# Worked swaps in a minibinder for a peptidase C39-like protein

The target, a peptidase C39-like domain-containing protein from Myxococcia: MQQCADSALRVRAEWQRAQGLPVTMFATSGDPMPWSRWQAGERFTAAGNKLVWRGGGAKGDTDESWERYLAAAFTYAGTLSLQHYETTPATDPRPGDVLVVGGSPGHAVLILEVAKAPDGRVWLLIGEGYMPAQSFHVELGAHDGWWLWDPVDGLRLSHWHLPGSSLRRFKG

The starting binder, 75 residues long: DDKSIGIELAYILVEGYSTIKKLKKTKDKKKIKKYKKRLRKLLKRAKKLLKNKEISDFRKKIVEAIIKKIKKAIN

In silico complex, binder last:
């Protein structure tokens, strides 16, 4: 089963970095993983149920260091951290929102586009996989690629039910 | 504007991924040629959309991703 938790988190982090905004990912434990500390040469690993930071890493803001930071952060982030620490509930879907059910297993998909029909129905294009990597793909729905959105029932994918309450929007 | 960008992107995504899927499933040389021609047309549209100064960074990343997928599928 493909999951979009890492893809959704990466898209937001890449946008923040490109804008010069601070980037902080959160572990499922709730521990913050600020990019600024990684840039300063600190590194994090698990110690029991928390993260600990140590020095000795290379300093700077290079693409190589950024990729290593994301890989490390994704070890500890997932659908639960996306649901609990990165997003807030939303009611009207927008491009860039996520549908997320946190857990082990959990699932998350990225909303790529939203179309409102004249009759009031709302249709979504859904993305899954790691972005911008070749694994990212559109999960094509039965209606010319689109999925019918229901505010209560949400979406029913092949292997997952994403209820209306799973709709969330990234903070800030 | 934002609505027209969204409509163009949706078209490119649906047709692009659908055509890539069809291309991967066929060994018919005539169909392969047809699908590659369609993908080259979609590639031109995606590159034009990428140059639209009103495109959001989120949508720009999506356009870049489909461009890479199409280029790989054609080659």
């Amino acid at each position: 089963m493909q999951q979009c938790a890492d893809s959704a988190l990466r898209v937001r982090a890449e946008w923040q970095r490109a804008q010069g905004l601070p980037v902080t990912m959160f572990a499922t434990s709730g521990d913050p993983m600020p990019w600024s500390r990684w840039q300063a040469g600190e590194r994090f690993t698990a110690a029991g149920n928390k993260l600990v930071w140590r020095g000795g890493g290379a300093k700077g803001d290079t693409d190589e260091s950024w990729e290593r930071y994301l890989a490390a952060a994704f070890t500890y982030a997932g659908t639960l951290s996306l649901q609990h620490y990165e997003t807030t509930p939303a009611t009207d879907p927008r491009p860039g929102d996520v549908l997320v059910v946190g857990g082990s297993p959990g699932h998350a998909v990225l909303i790529l586009e939203v179309a409102k029909a004249p009759d009031g129905r709302v249709w979504l294009l859904i993305g899954e996989g790691y972005m911008p990597a070749q694994s990212f793909h559109v999960e094509l729905g039965a209606h010319d690629g689109w999925w019918l959105w229901d505010p209560v029932d949400g979406l029913r994918l092949s292997h997952w039910h994403l209820p209306g309450s799973s709709l969330r929007r990234f903070k800030g | 504007d934002d609505k027209s960008i969204g409509i163009e992107l949706a078209y490119i995504l649906v047709e692009g991924y659908s055509t890539i899927k069809k291309l991967k499933k066929t060994k018919d040389k005539k169909k392969i040629k047809k699908y590659k021609k369609r993908l080259r047309k979609l590639l031109k549209r995606a590159k034009k959309l990428l140059k639209n100064k009103e495109i959001s960074d989120f949508r720009k990343k999506i356009v870049e991703a489909i461009i890479k997928k199409i280029k790989k599928a054609i080659n």

The target site combines nonpolar side chains, including V11, W15, L110, L112, L125, V138 and W146, with acidic E113 and accessible backbone around Q134 and F136. The binder faces it with helices 1 and 3.

Every structure and effect on binding here is computed rather than measured. Each candidate is made from, and compared with, the best design so far, called the current lead. Swaps always refer to binder residues.

## L13V and F58T

Problem: Are L13V and F58T likely to reinforce the interaction?

Solution: No, they are predicted to undermine it severely. In the current lead, L13 rests on target L112 and V138, and F58 nestles among target V11, P95, G96, L110 and L112. The candidate has no reliable pose. Smaller side chains may leave this surface poorly covered, though neither swap is tested alone.

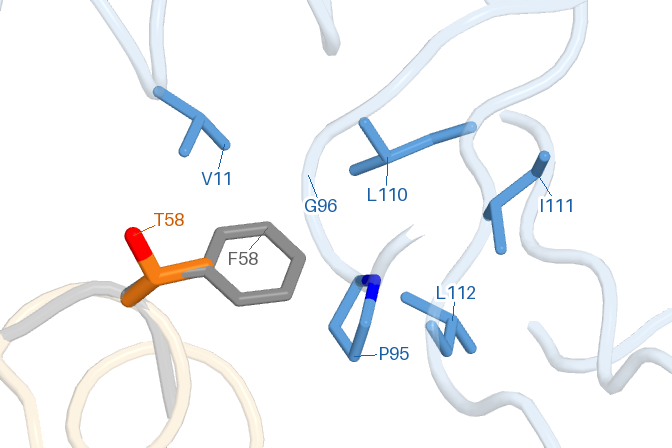
F58T laid onto the earlier pose, with the old side chain gray, the new one orange, and target residues including V11, L110 and L112 blue. The close-ups each come from a single predicted structure, whose polar contacts are dashed; the text goes by what most predictions agree on, which may be fewer bonds.

## D57T

Problem: Explain what D57T does to binding.

Solution: It impairs predicted binding. D57, on helix 3, lies against target W15 and hydrogen-bonds to Q19. Threonine removes the charge and adds a branch, but the candidate's placement is uncertain, so contacts cannot explain the loss.

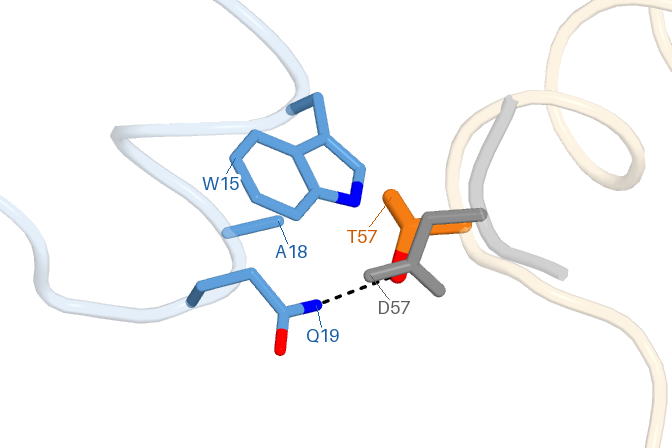
D57T beside target W15, A18 and Q19.

## G6N and I62F

Problem: Say whether G6N with I62F hurts or helps binding.

Solution: The pair hurts predicted binding badly. G6 only grazes target E113, while I62 sits against target L112 and M131. No dependable pose emerges after the swaps. Both add bulk, so crowding at either position is plausible.

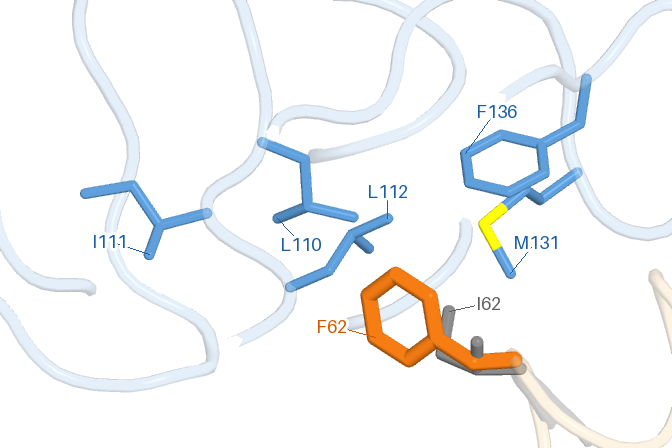
I62F laid onto the earlier pose, near target L112, M131 and F136.

## K61I

Problem: Where does the K61I candidate stand relative to the current lead?

Solution: Far ahead in predicted binding, so it becomes the current lead. K61, on helix 3, hardly reaches target E14 and M131, whereas I61 presses against target W15. A branched hydrocarbon probably suits the tryptophan ring better than a flexible, charged lysine does.

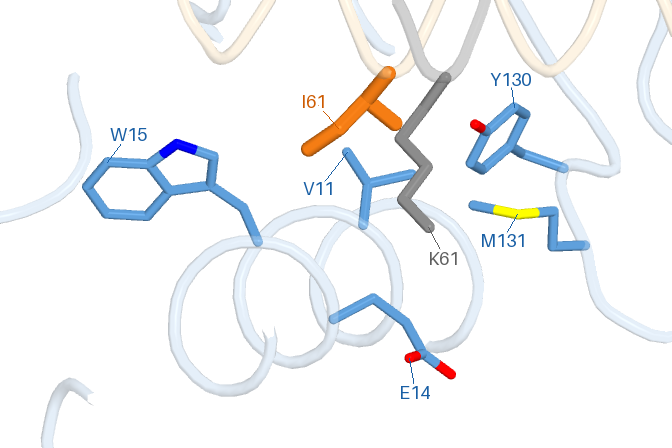
K61I with target V11, E14, W15 and M131.

## A10H and Y17K

Problem: Would A10H and Y17K strengthen the binder's grip?

Solution: No, the modelled grip weakens greatly. On helix 1, A10 meets target E113 and W146; H10 meets L125 and W146, hydrogen-bonding to W146 and the D144 backbone. Y17 covers target H137, V138 and L140; K17 keeps the L140 contact and bonds to the V138 backbone. Binder V14 also shifts from target L125 to L140. The new hydrogen bonds may not repay the disturbed packing, but the blame cannot be divided.

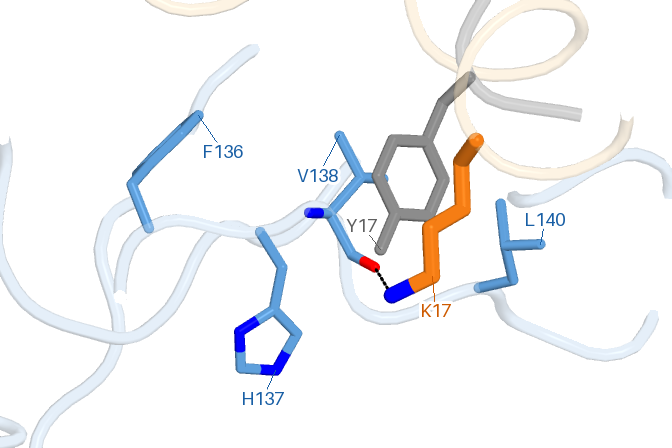
Y17K with target H137, V138 and L140.

## S18Y and F58M

Problem: Does S18Y with F58M improve binding, or is it a liability?

Solution: The pair is a large predicted liability. S18 only skims target L140, while F58 fills the patch around target V11, L110 and L112. The candidate cannot be placed with confidence. Flexible methionine may replace the ring poorly, or the bulky tyrosine may interfere.

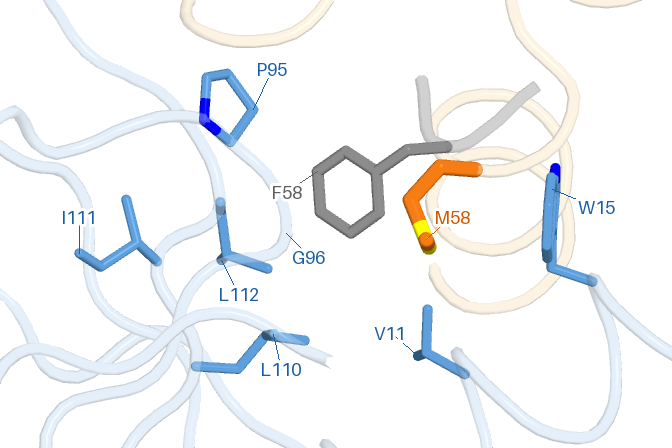
F58M among target V11, P95, L110 and L112.

## K3E

Problem: Is K3E likely to reinforce the interaction?

Solution: No, it is predicted to undermine it. The swap reverses a charge in a loop, but neither lysine nor glutamate touches the target consistently, so contacts leave this result unexplained.

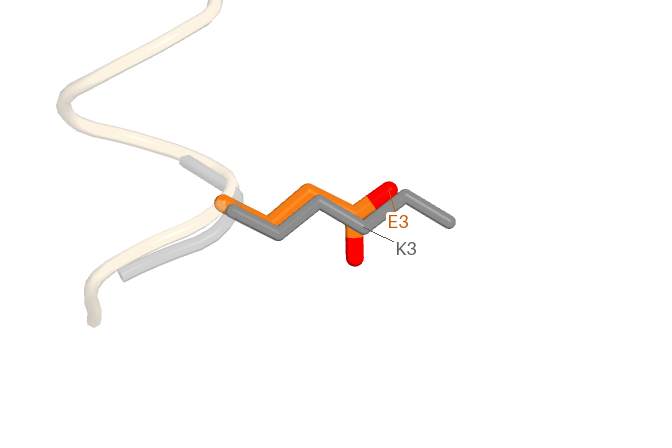
K3E, with no target residue close enough to draw.

## K69N

Problem: Explain what K69N does to binding.

Solution: It leaves predicted binding about unchanged and is not kept. K69, on helix 3, hydrogen-bonds to the target backbone at Q134 and F136. Asparagine retains the F136 bond, suggesting that a neutral donor can suffice here.

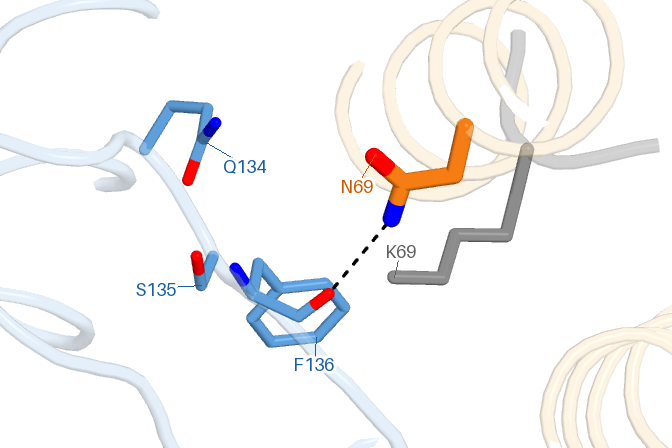
K69N beside target Q134, S135 and F136.

## V14A

Problem: Say whether V14A hurts or helps binding.

Solution: It hurts computed binding greatly. V14, on helix 1, tucks against target L125 and G145, and with alanine no convincing pose is found. The shorter side chain probably cannot fill that space.

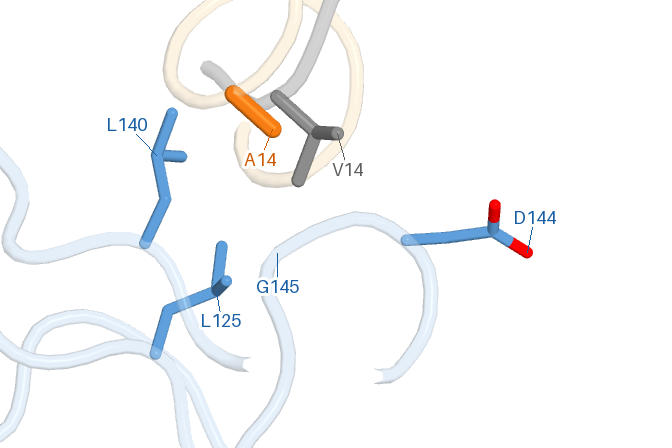
V14A near target L125, L140 and G145.

## R59E and K69Y

Problem: Where does the candidate with R59E and K69Y stand against the current lead?

Solution: Far behind in predicted binding. R59 forms a salt bridge with target E113, whereas E59 puts a negative charge beside it. Y69 loses lysine's backbone bonds and only brushes target Q134 and F136. Repulsion and lost hydrogen bonds could both contribute.

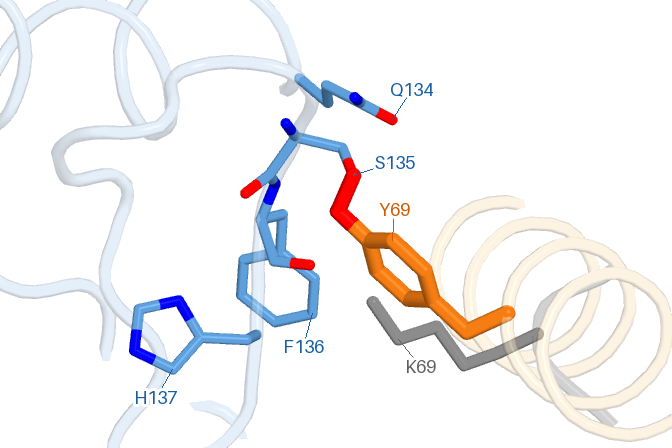
K69Y beside target Q134, F136 and H137.

## F58K and I61K

Problem: Would F58K and I61K strengthen the binder's grip?

Solution: No, the expected grip is far weaker. F58 occupies the nonpolar patch around target L110 and L112, and I61 leans on target W15. With lysines there, the binding arrangement is unresolved. Burying charge is probably costly, though this pair does not isolate the effect of F58K.

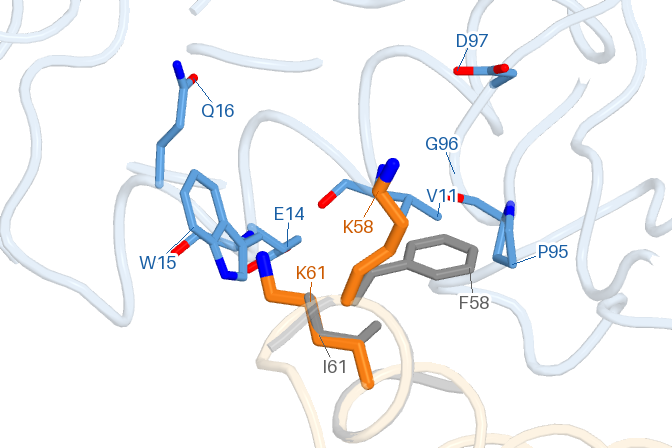
F58K and I61K laid onto the earlier pose, near target V11, W15 and P95.

## K72N

Problem: Does K72N improve binding, or is it a liability?

Solution: It is a predicted liability. K72, on helix 3, scarcely meets target Q134. N72 hydrogen-bonds to it, and binder I62 gains packing against target M131. These added contacts do not explain the decline.

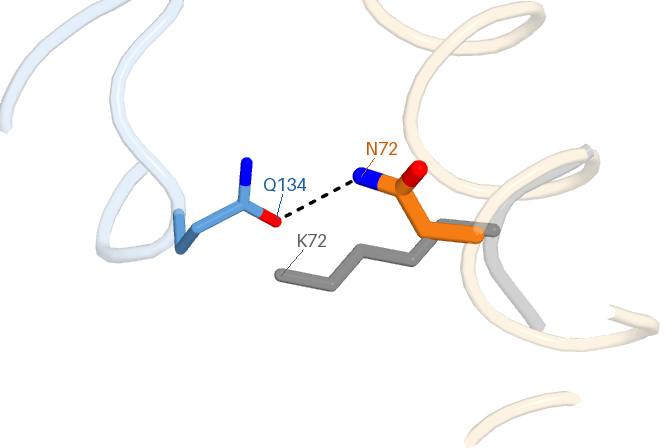
K72N beside target Q134.

## A10L

Problem: Is A10L likely to reinforce the interaction?

Solution: No, it is predicted to undermine it severely. A10 fits against target E113 and W146, while leucine yields no trustworthy pose. Space here seems limited, which would also fit the result for the candidate containing A10H.

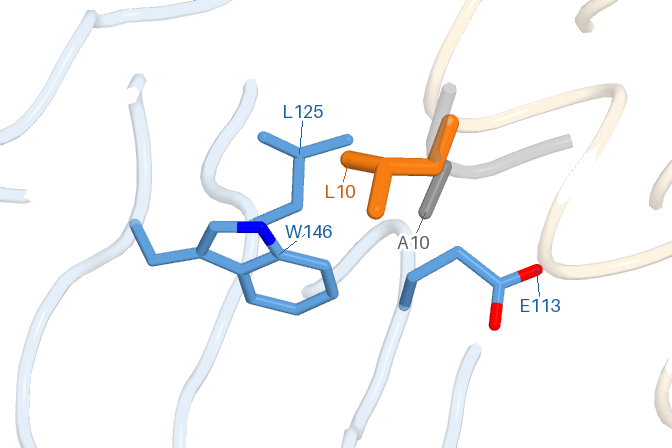
A10L with target E113, L125 and W146.

## L9Y and D57T

Problem: Explain what L9Y and D57T together do to binding.

Solution: They greatly enhance predicted binding, and both join K61I in the current lead. L9, on helix 1, only grazes target E113; Y9 lies against L112 and E113 and hydrogen-bonds to the L112 backbone. Tyrosine's ring and hydroxyl plausibly suit that mixed surface. D57 contacts and hydrogen-bonds to target W15; T57 keeps the packing and bonds to Q19 instead.

D57T alone is unfavorable in the starting design, so its effect may depend on I61 or Y9, or Y9 may outweigh its cost. Without a test of L9Y alone, the credit belongs to the pair.

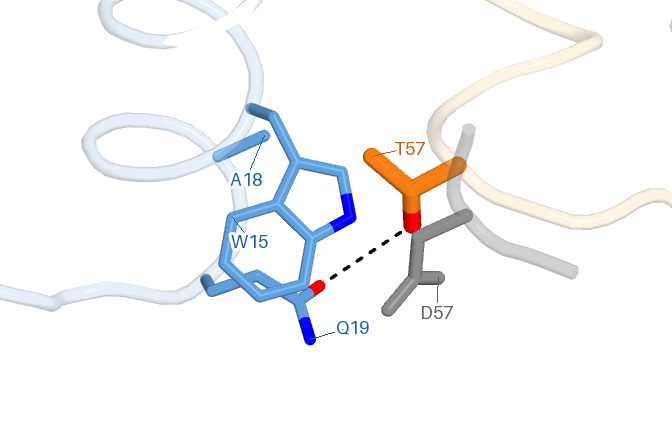
D57T with target W15, A18 and Q19.

## K27D

Problem: Say whether K27D hurts or helps binding.

Solution: Neither: predicted binding is about level, and the current lead stays. This loop position makes no lasting target contact with either residue, which may be why it tolerates the charge reversal.

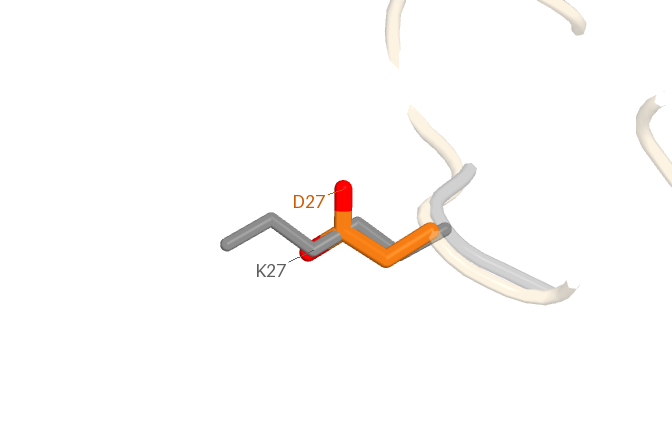
K27D, with no target residue near enough to show.

## What this target wants

The best design carries L9Y, D57T and K61I and is predicted to bind far better than the start, with a confidently modelled interface.

Its sequence: DDKSIGIEYAYILVEGYSTIKKLKKTKDKKKIKKYKKRLRKLLKRAKKLLKNKEISTFRKIIVEAIIKKIKKAIN

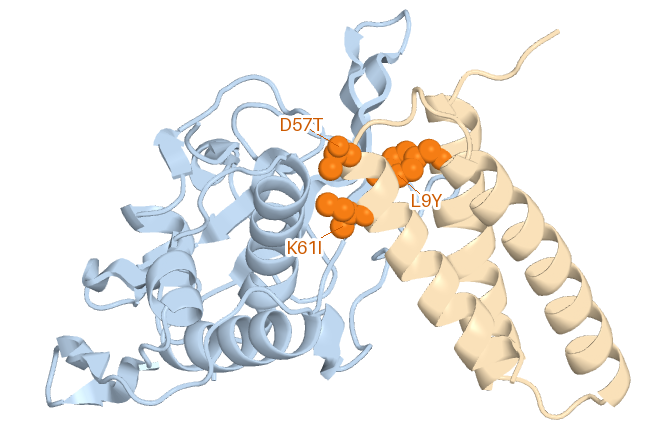
The whole final complex, with the target pale blue, the binder pale orange, and side chains that differ from the start as orange spheres.

The predictions favor a nonpolar core on binder helix 3. F58 sits among target V11, P95, G96, L110 and L112, I61 against V11, E14 and W15, I62 against V11 and L112, and A65 against F136. Isoleucine at 61 is the only gain traced to a single swap.

On helix 1, they favor closely matched sizes: small A10 against target W146 and branched V14 against target L125. Binder L13 and Y17 add nonpolar and aromatic cover around target V138, although they, like F58 and I62, are changed only in paired swaps.

Polar contacts complete the favored interface. Binder Y9 and T57, supported as a pair, bond to the target's L112 backbone and Q19 respectively. Positively charged R59 pairs with target E113, and either lysine or asparagine at 69 bonds to the target's F136 backbone.

The predictions argue against enlarging binder A10, shrinking V14, and making the K3E or K72N swaps. With less certainty about individual positions, they also disfavor shrinking, crowding or charging the core, and placing an acid beside target E113. An added hydrogen bond does not by itself promise better predicted binding.